# Reshaping a minibinder against a Mu transposase domain-containing protein

A phenylalanine stands out from a helix of the target, its aromatic ring surrounded by a mix of acidic, polar and greasy neighbours. It belongs to a Mu transposase domain-containing protein from Bacillales, and the sequence used here may be just one domain of that protein.

Target sequence: MYEIATWKKATVQLDYHIFIDQMYYSVPYDYVRYQVDIRVTPAIVEIFYKTFRIASHKRLYGAAGQRSTNMDHMPKEHKQFVELDREYILEGRTLYSDIN

The binder is a helical miniprotein of 84 residues.

Starting sequence: QNPFSPQAIAIVEEYLEKVENDDDPDDPEVFKNIVEDIVKKNGPSGVDKSFLKYVHYKVSSAKSEEERLLVKHLYFRSLRILKQ

Backbone model:
């Protein structure tokens, strides 16, 4: 017995997610702005670039706009970005407190 | 007095202008090449700590979600290129 699958296309958004059937699914950040093929079954959402599966998710149901995010898809440089944000905030506080 | 490098400001402005005037917005290679070309043009001296601090500031001060995500993309890609 075989499962019924639907194929769709989507472009990977700048936040490294695709939007399919009113739900968001993450894709490795390297594919941002690339067009991907999506295999949708009742249980899973599989995401392909050309012939290679690049992500797999449990299918989301219910309220629109839910997100399935695999943390391994996040850009590795994100940690450095967060650390720099802390330094900037501390510098800004010191500077502005002197002005007051 | 502006604490940021004039070169850093110019790089971000060039990036945002090129992305806005993209000849083929649906081609991800053009989008990817914009960052690579800017990093190659300016070299390691243009994409240094001062540049990364300015890019971070622009993310914090962005006026739209799209601009914020674009500037974050510039940051992530630039850092990855420099680490090669």

All structures and outcomes here come from comparing computed models, and none is measured.

That phenylalanine is the target's F81. At the start, binder helices 3 and 4 lie against the helix that carries it. Helix 4 also reaches target L14, D15, Y29 and D30, while binder helix 2 meets target L14, R33 and Y34. Each round makes one or two swaps in the best design so far.

## Round 1: F31Y and L70V

Swapping F31Y in helix 2 and L70V in helix 4 sharply reduces predicted binding. Both original side chains rest against target L14, and the variant has no reliable placement on the target. Tyrosine brings a polar hydroxyl to this greasy contact, while valine is shorter than leucine and less suited to a helix. Either could be responsible, and neither is kept.

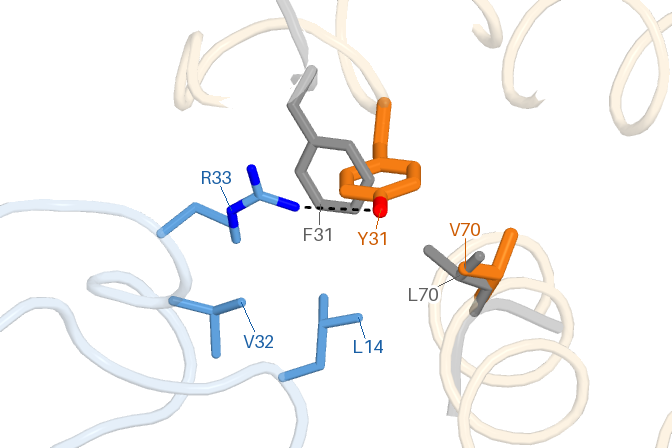
F31Y and L70V beside target L14, V32 and R33, with old side chains in gray, new ones in orange and target residues in blue. Here and below, any dashes link polar atoms that lie close in one sampled model; the text follows the consensus of the predictions, so the two can differ.

## Round 2: H56F and F76W

With H56F in helix 3 and F76W in helix 4, predicted affinity falls steeply. Binder H56 lies against target F81, L84 and D85, hydrogen bonding to D85 and the backbone of F81. Binder F76 nestles among target Y29, P75, E77, H78 and F81.

The variant's position is uncertain. Phenylalanine cannot make histidine's hydrogen bonds, and tryptophan may crowd its niche, but the two effects cannot be separated. Both swaps are dropped.

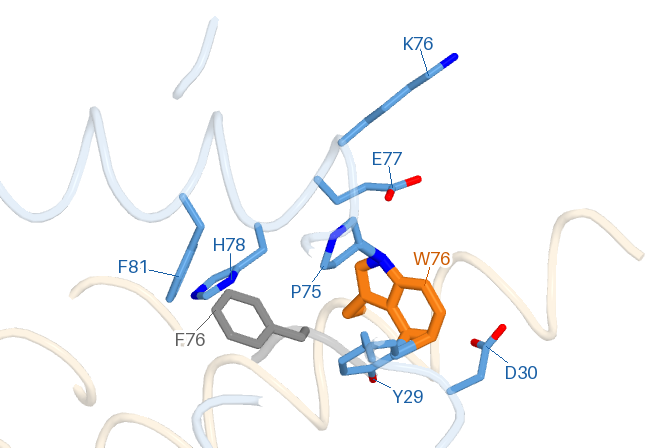
F76W among target residues including Y29, P75, E77, H78 and F81.

## Round 3: F76M

On its own, F76M is predicted to be very harmful. The binder no longer docks convincingly, so the methionine's contacts cannot be read. Methionine is hydrophobic but flexible, which suggests that the niche between target Y29 and H78 needs the flat, rigid shape of a phenyl ring. Binder F76 stays.

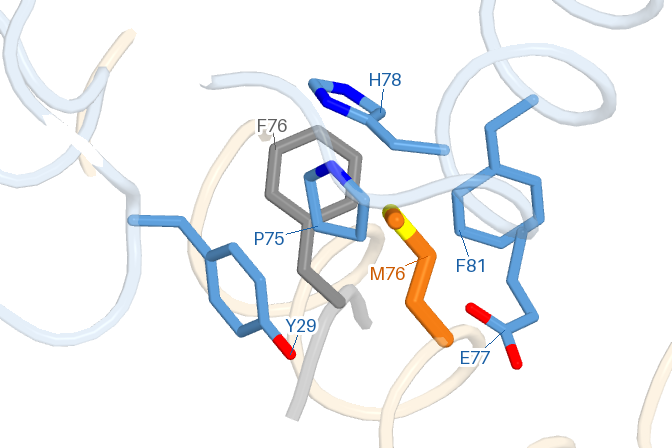
F76M with target Y29, P75, E77, H78 and F81.

## Round 4: L52M and K83L

The variant with L52M in helix 3 and K83L in helix 4 badly underperforms in silico and is discarded. Binder L52 only grazes target L84, and binder K83 hydrogen bonds to target Q80. After the swaps, no dependable arrangement emerges. Leucine may be a poor match for the polar surroundings at the helix end, but such modest contacts do not explain so large a loss.

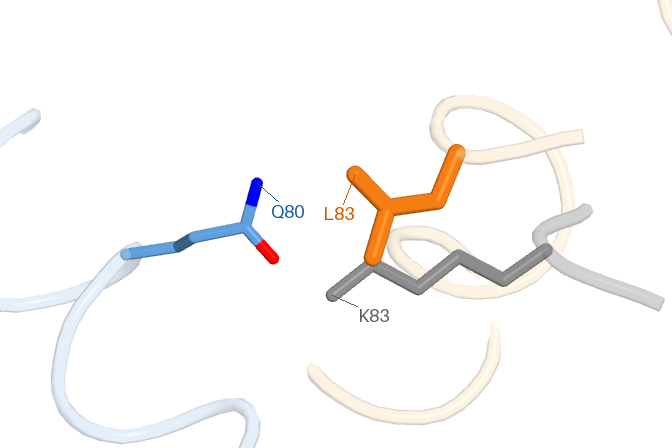
K83L near target Q80, with the variant laid onto the earlier design's pose.

## Round 5: H73N

Predicted binding is greatly reduced by H73N in helix 4. The histidine merely brushes target Y29, yet with asparagine the complex becomes uncertain. A ring may fill space or support the binder's helix in a way that a small amide cannot, though the contacts alone do not show this. The histidine is retained.

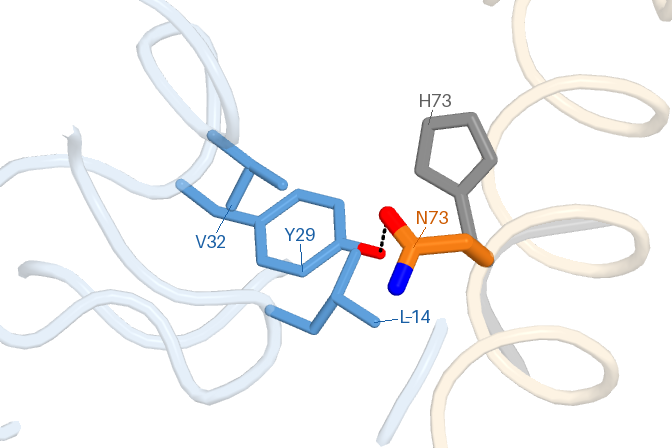
H73N with target L14, Y29 and V32.

## Round 6: L52M and L69K

Pairing L52M with L69K in helix 4 lowers predicted affinity. Binder L69 sits against target L14 and D15, whereas binder L52 hardly reaches the target. Lysine could in principle pair with the aspartate, but the variant yields no trustworthy structure. Poorer hydrophobic cover for target L14 is one possible cause, and both swaps are set aside.

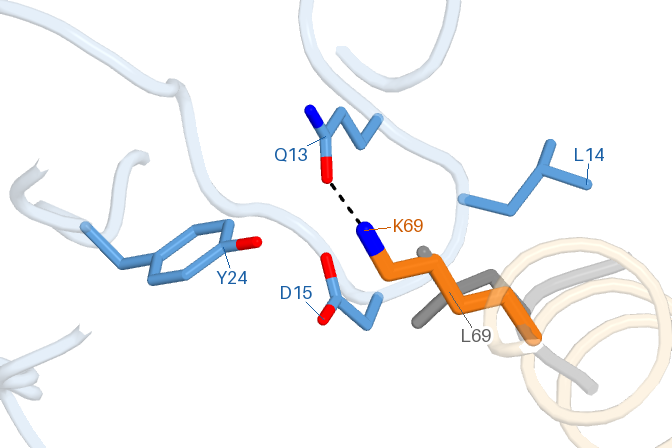
L69K beside target Q13, L14, D15 and Y24.

## Round 7: L52M and S60K

Combining L52M with S60K, also in helix 3, leaves predicted binding about the same. Neither the new methionine nor the old serine holds a lasting contact, but the lysine forms a salt bridge with target D85. Meanwhile, binder K53 leaves target L84, and binder H56 loses its bond to the backbone of target F81. These changes may cancel, and the pair is not kept.

Since L52M is tolerated here, K83L and L69K become the likelier causes of the losses in rounds 4 and 6.

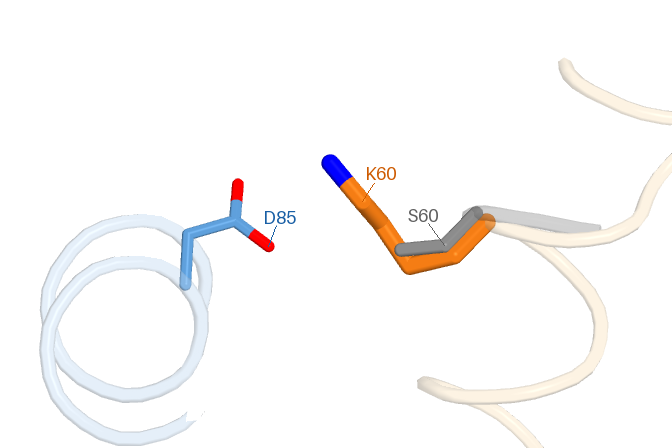
S60K with target D85.

## Round 8: F31L and K83S

Together, F31L and K83S are predicted to be harmless. The leucine still meets target R33 but misses target L14, the serine gives up the hydrogen bond to target Q80, and binder P28 slips off target R33.

The bond to target Q80 therefore looks dispensable, so round 4 may reflect the arrival of leucine more than the loss of lysine. With nothing gained, the starting sequence remains the best design so far.

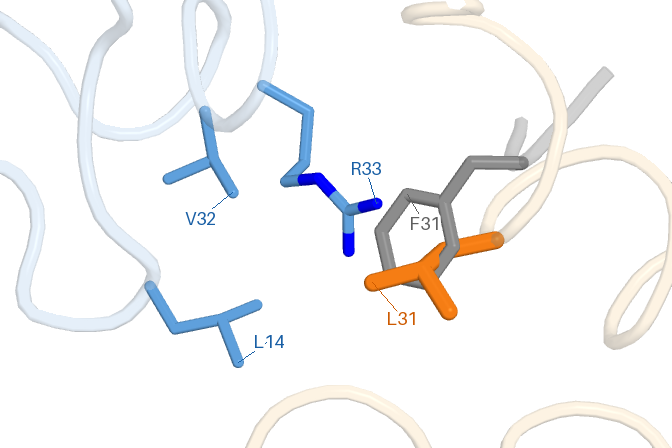
F31L beside target L14, V32 and R33.

## Round 9: Y75F

The swap Y75F in helix 4 improves predicted binding. The tyrosine leans on target F81, whereas phenylalanine reaches target Q80 and L84 as well. Removing the hydroxyl probably lets the ring settle against this helix without burying a polar group. Binder K83 loses its hydrogen bond to target Q80, again suggesting that the bond matters little. Y75F is carried forward.

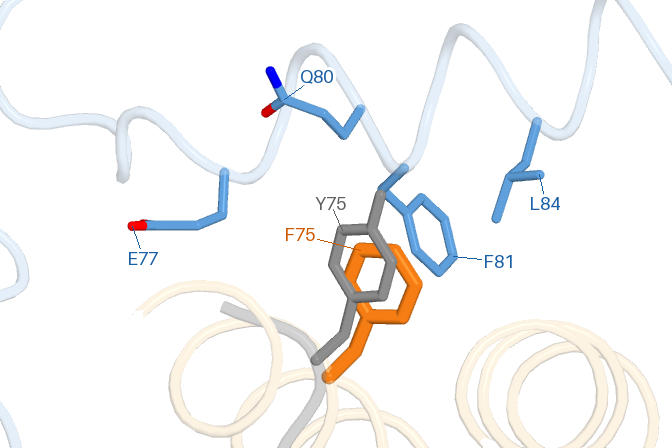
Y75F with target E77, Q80, F81 and L84.

## Round 10: F4H and L79F

Predicted affinity holds level when F4H, in a loop, is joined by L79F in helix 4. Binder position 4 makes no persistent contact in either form. At binder position 79, phenylalanine lies against target E77 and Q80 just as leucine does, so these polar partners seem to offer no reward for extra hydrophobic bulk. Neither swap is adopted.

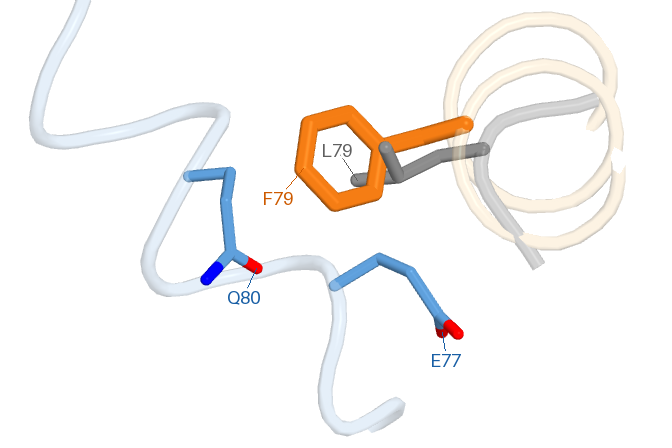
L79F beside target E77 and Q80.

## Round 11: L52K and L79E

The L52K and L79E variant roughly matches the best design so far in silico. The lysine reaches target L84, where leucine now has no stable contact. The glutamate touches target E77, despite their like charges, but loses target Q80.

Elsewhere, binder F76 picks up contact with target F81, while binder H56 loses its packing on target F81 and L84 and its bond to the F81 backbone. This looks like an even trade, and the swaps are left behind.

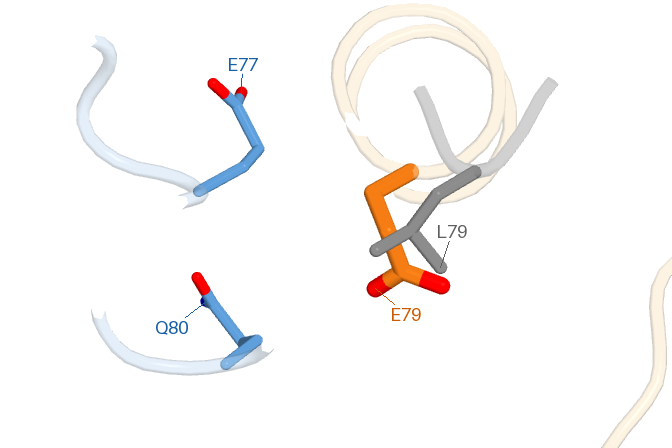
L79E beside target E77 and Q80.

## Round 12: L52K and S64T

Trying L52K with the loop swap S64T leaves predicted binding essentially unchanged. This time the lysine only skims target Q80, L84 and Y88, and neither serine nor threonine engages the target. Binder H56 again loses its bond to the backbone of target F81. Such glancing contacts appear to add little, and neither swap is retained.

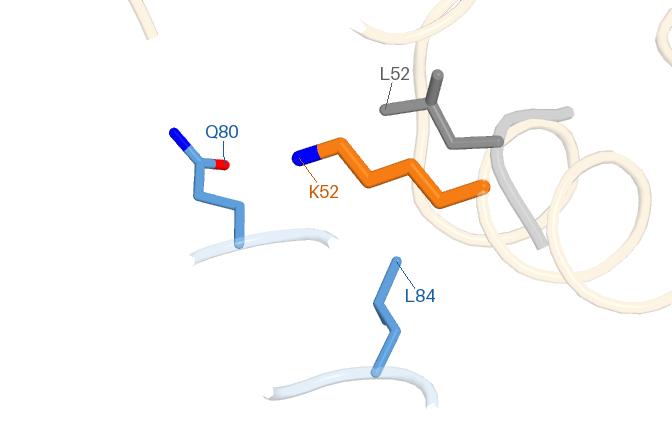
L52K with target Q80 and L84.

## Round 13: E20K

Reversing a charge with E20K in helix 1 is predicted to be neutral. Neither side chain has a steady partner on the target, which probably explains the indifference. The best design so far still carries only Y75F.

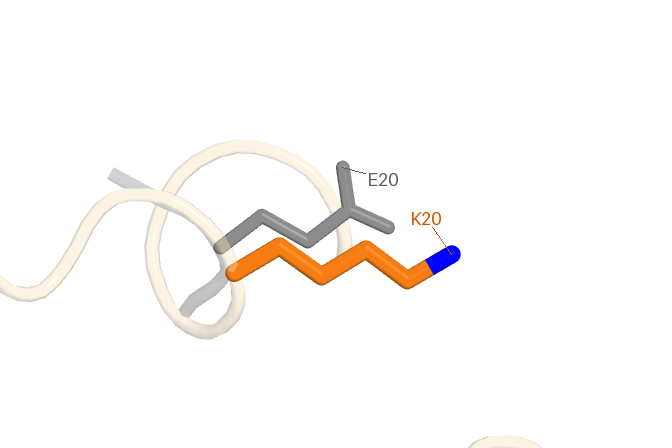
E20K, with no target residue close enough to be drawn.

## Round 14: P28Q and L79T

With P28Q in helix 2 and L79T in helix 4, predicted affinity rises. The proline rests on target R33 and Y34, while glutamine keeps only Y34. Binder E29 also loses its hydrogen bond to target Y34, and binder F31 parts from target L14. Threonine preserves leucine's contacts with target E77 and Q80.

These contacts do not account for the gain. A small polar side chain may suit the target's glutamate and glutamine better, but neither swap is tested alone. Both are carried forward.

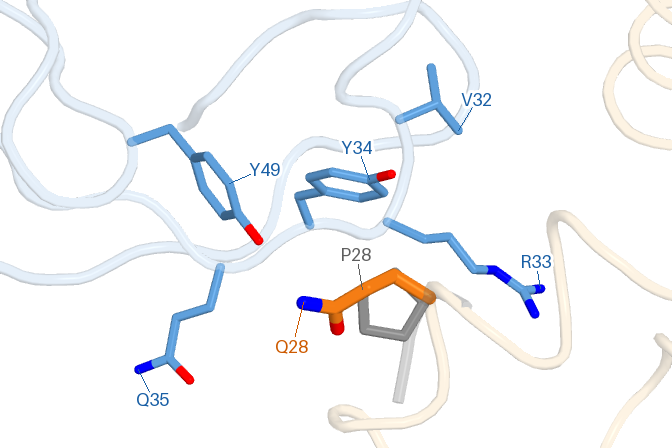
P28Q near target V32, R33, Y34, Q35 and Y49.

## Round 15: P25S and Q28P

A variant with the loop swap P25S and the reversal Q28P outperforms the best design so far in silico. Where binder P25 scarcely meets target R33, serine brings a backbone hydrogen bond to it. Replacing proline frees a backbone amide and loosens the loop, either of which could allow that bond.

The restored binder P28 again covers target R33 and Y34, binder E29 regains its bond to target Y34, and binder F31 returns to target L14. The new bond and the recovered contacts may both contribute. Both swaps are kept.

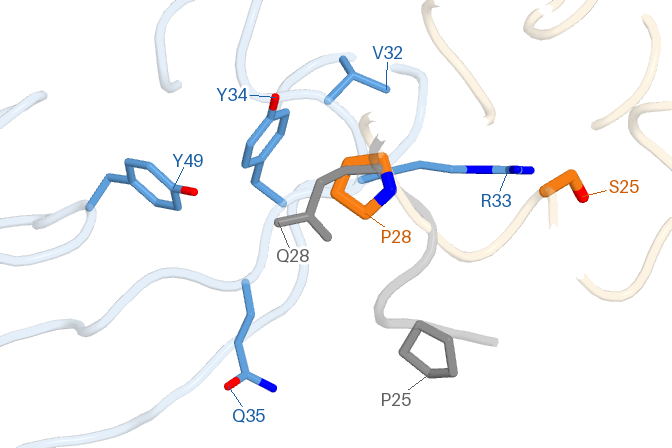
Q28P and P25S near target V32, R33, Y34, Q35 and Y49.

## Round 16: S64T and H73Y

Swapping in S64T and H73Y makes no appreciable difference to predicted binding. Binder position 64 still lacks a steady contact. Binder H73 by now rests against target Y29, and tyrosine does likewise. Set beside H73N, this suggests that an aromatic ring is the useful feature here. Neither swap is taken up.

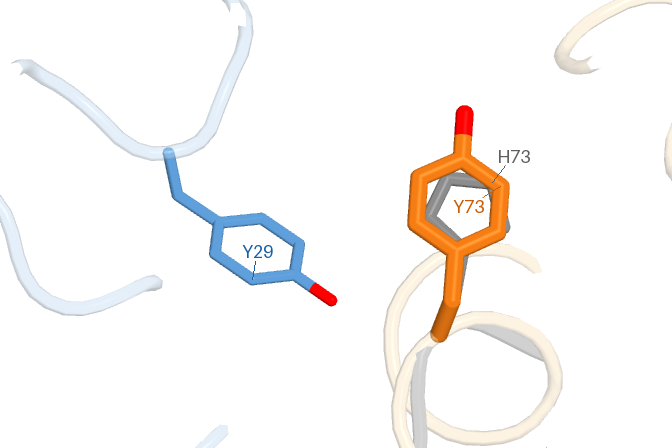
H73Y with target Y29.

## The resulting design

The best design overall comes from round 15. It differs from the start by P25S, Y75F and L79T, and its predicted binding is greatly improved, with a confidently modelled interface.

Final sequence: QNPFSPQAIAIVEEYLEKVENDDDSDDPEVFKNIVEDIVKKNGPSGVDKSFLKYVHYKVSSAKSEEERLLVKHLFFRSTRILKQ

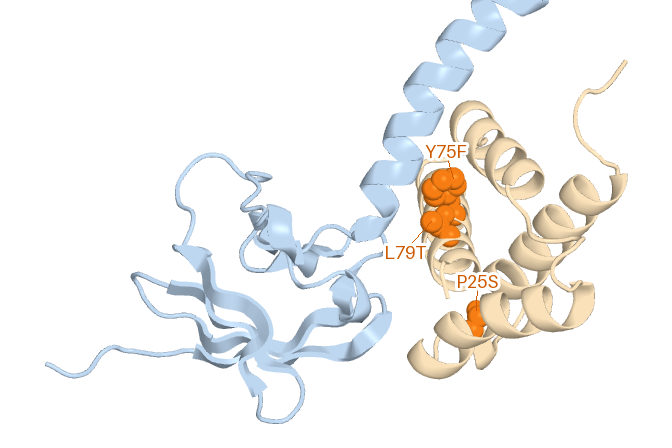
The whole final complex, with the target in pale blue, the binder in pale orange and the side chains changed by P25S, Y75F and L79T as orange spheres.

## What this target wants from a binder

The predictions favor an aromatic core on binder helix 4. Position 76 suits phenylalanine, lodged among target Y29, P75, E77 and H78. Position 75 prefers phenylalanine to tyrosine against target Q80, F81 and L84, and position 73 accepts histidine or tyrosine beside target Y29.

Around that core, the favored design has binder H56 hydrogen bonding to target D85 and the F81 backbone, binder R80 forming salt bridges with target D30 and E77, and a small polar threonine at binder position 79. Hydrophobic binder residues F31, L69 and L70 gather around target L14, while binder S25, P28 and E29 hold the edge formed by target R33 and Y34.

The predictions argue most directly against F76M and H73N. They also disfavor F31Y with L70V, H56F with F76W, and either K83L or L69K with L52M, although blame within a pair is less certain. Variants that place new charges at binder positions 20, 52, 60 or 79 bring no predicted gain, even when a salt bridge forms.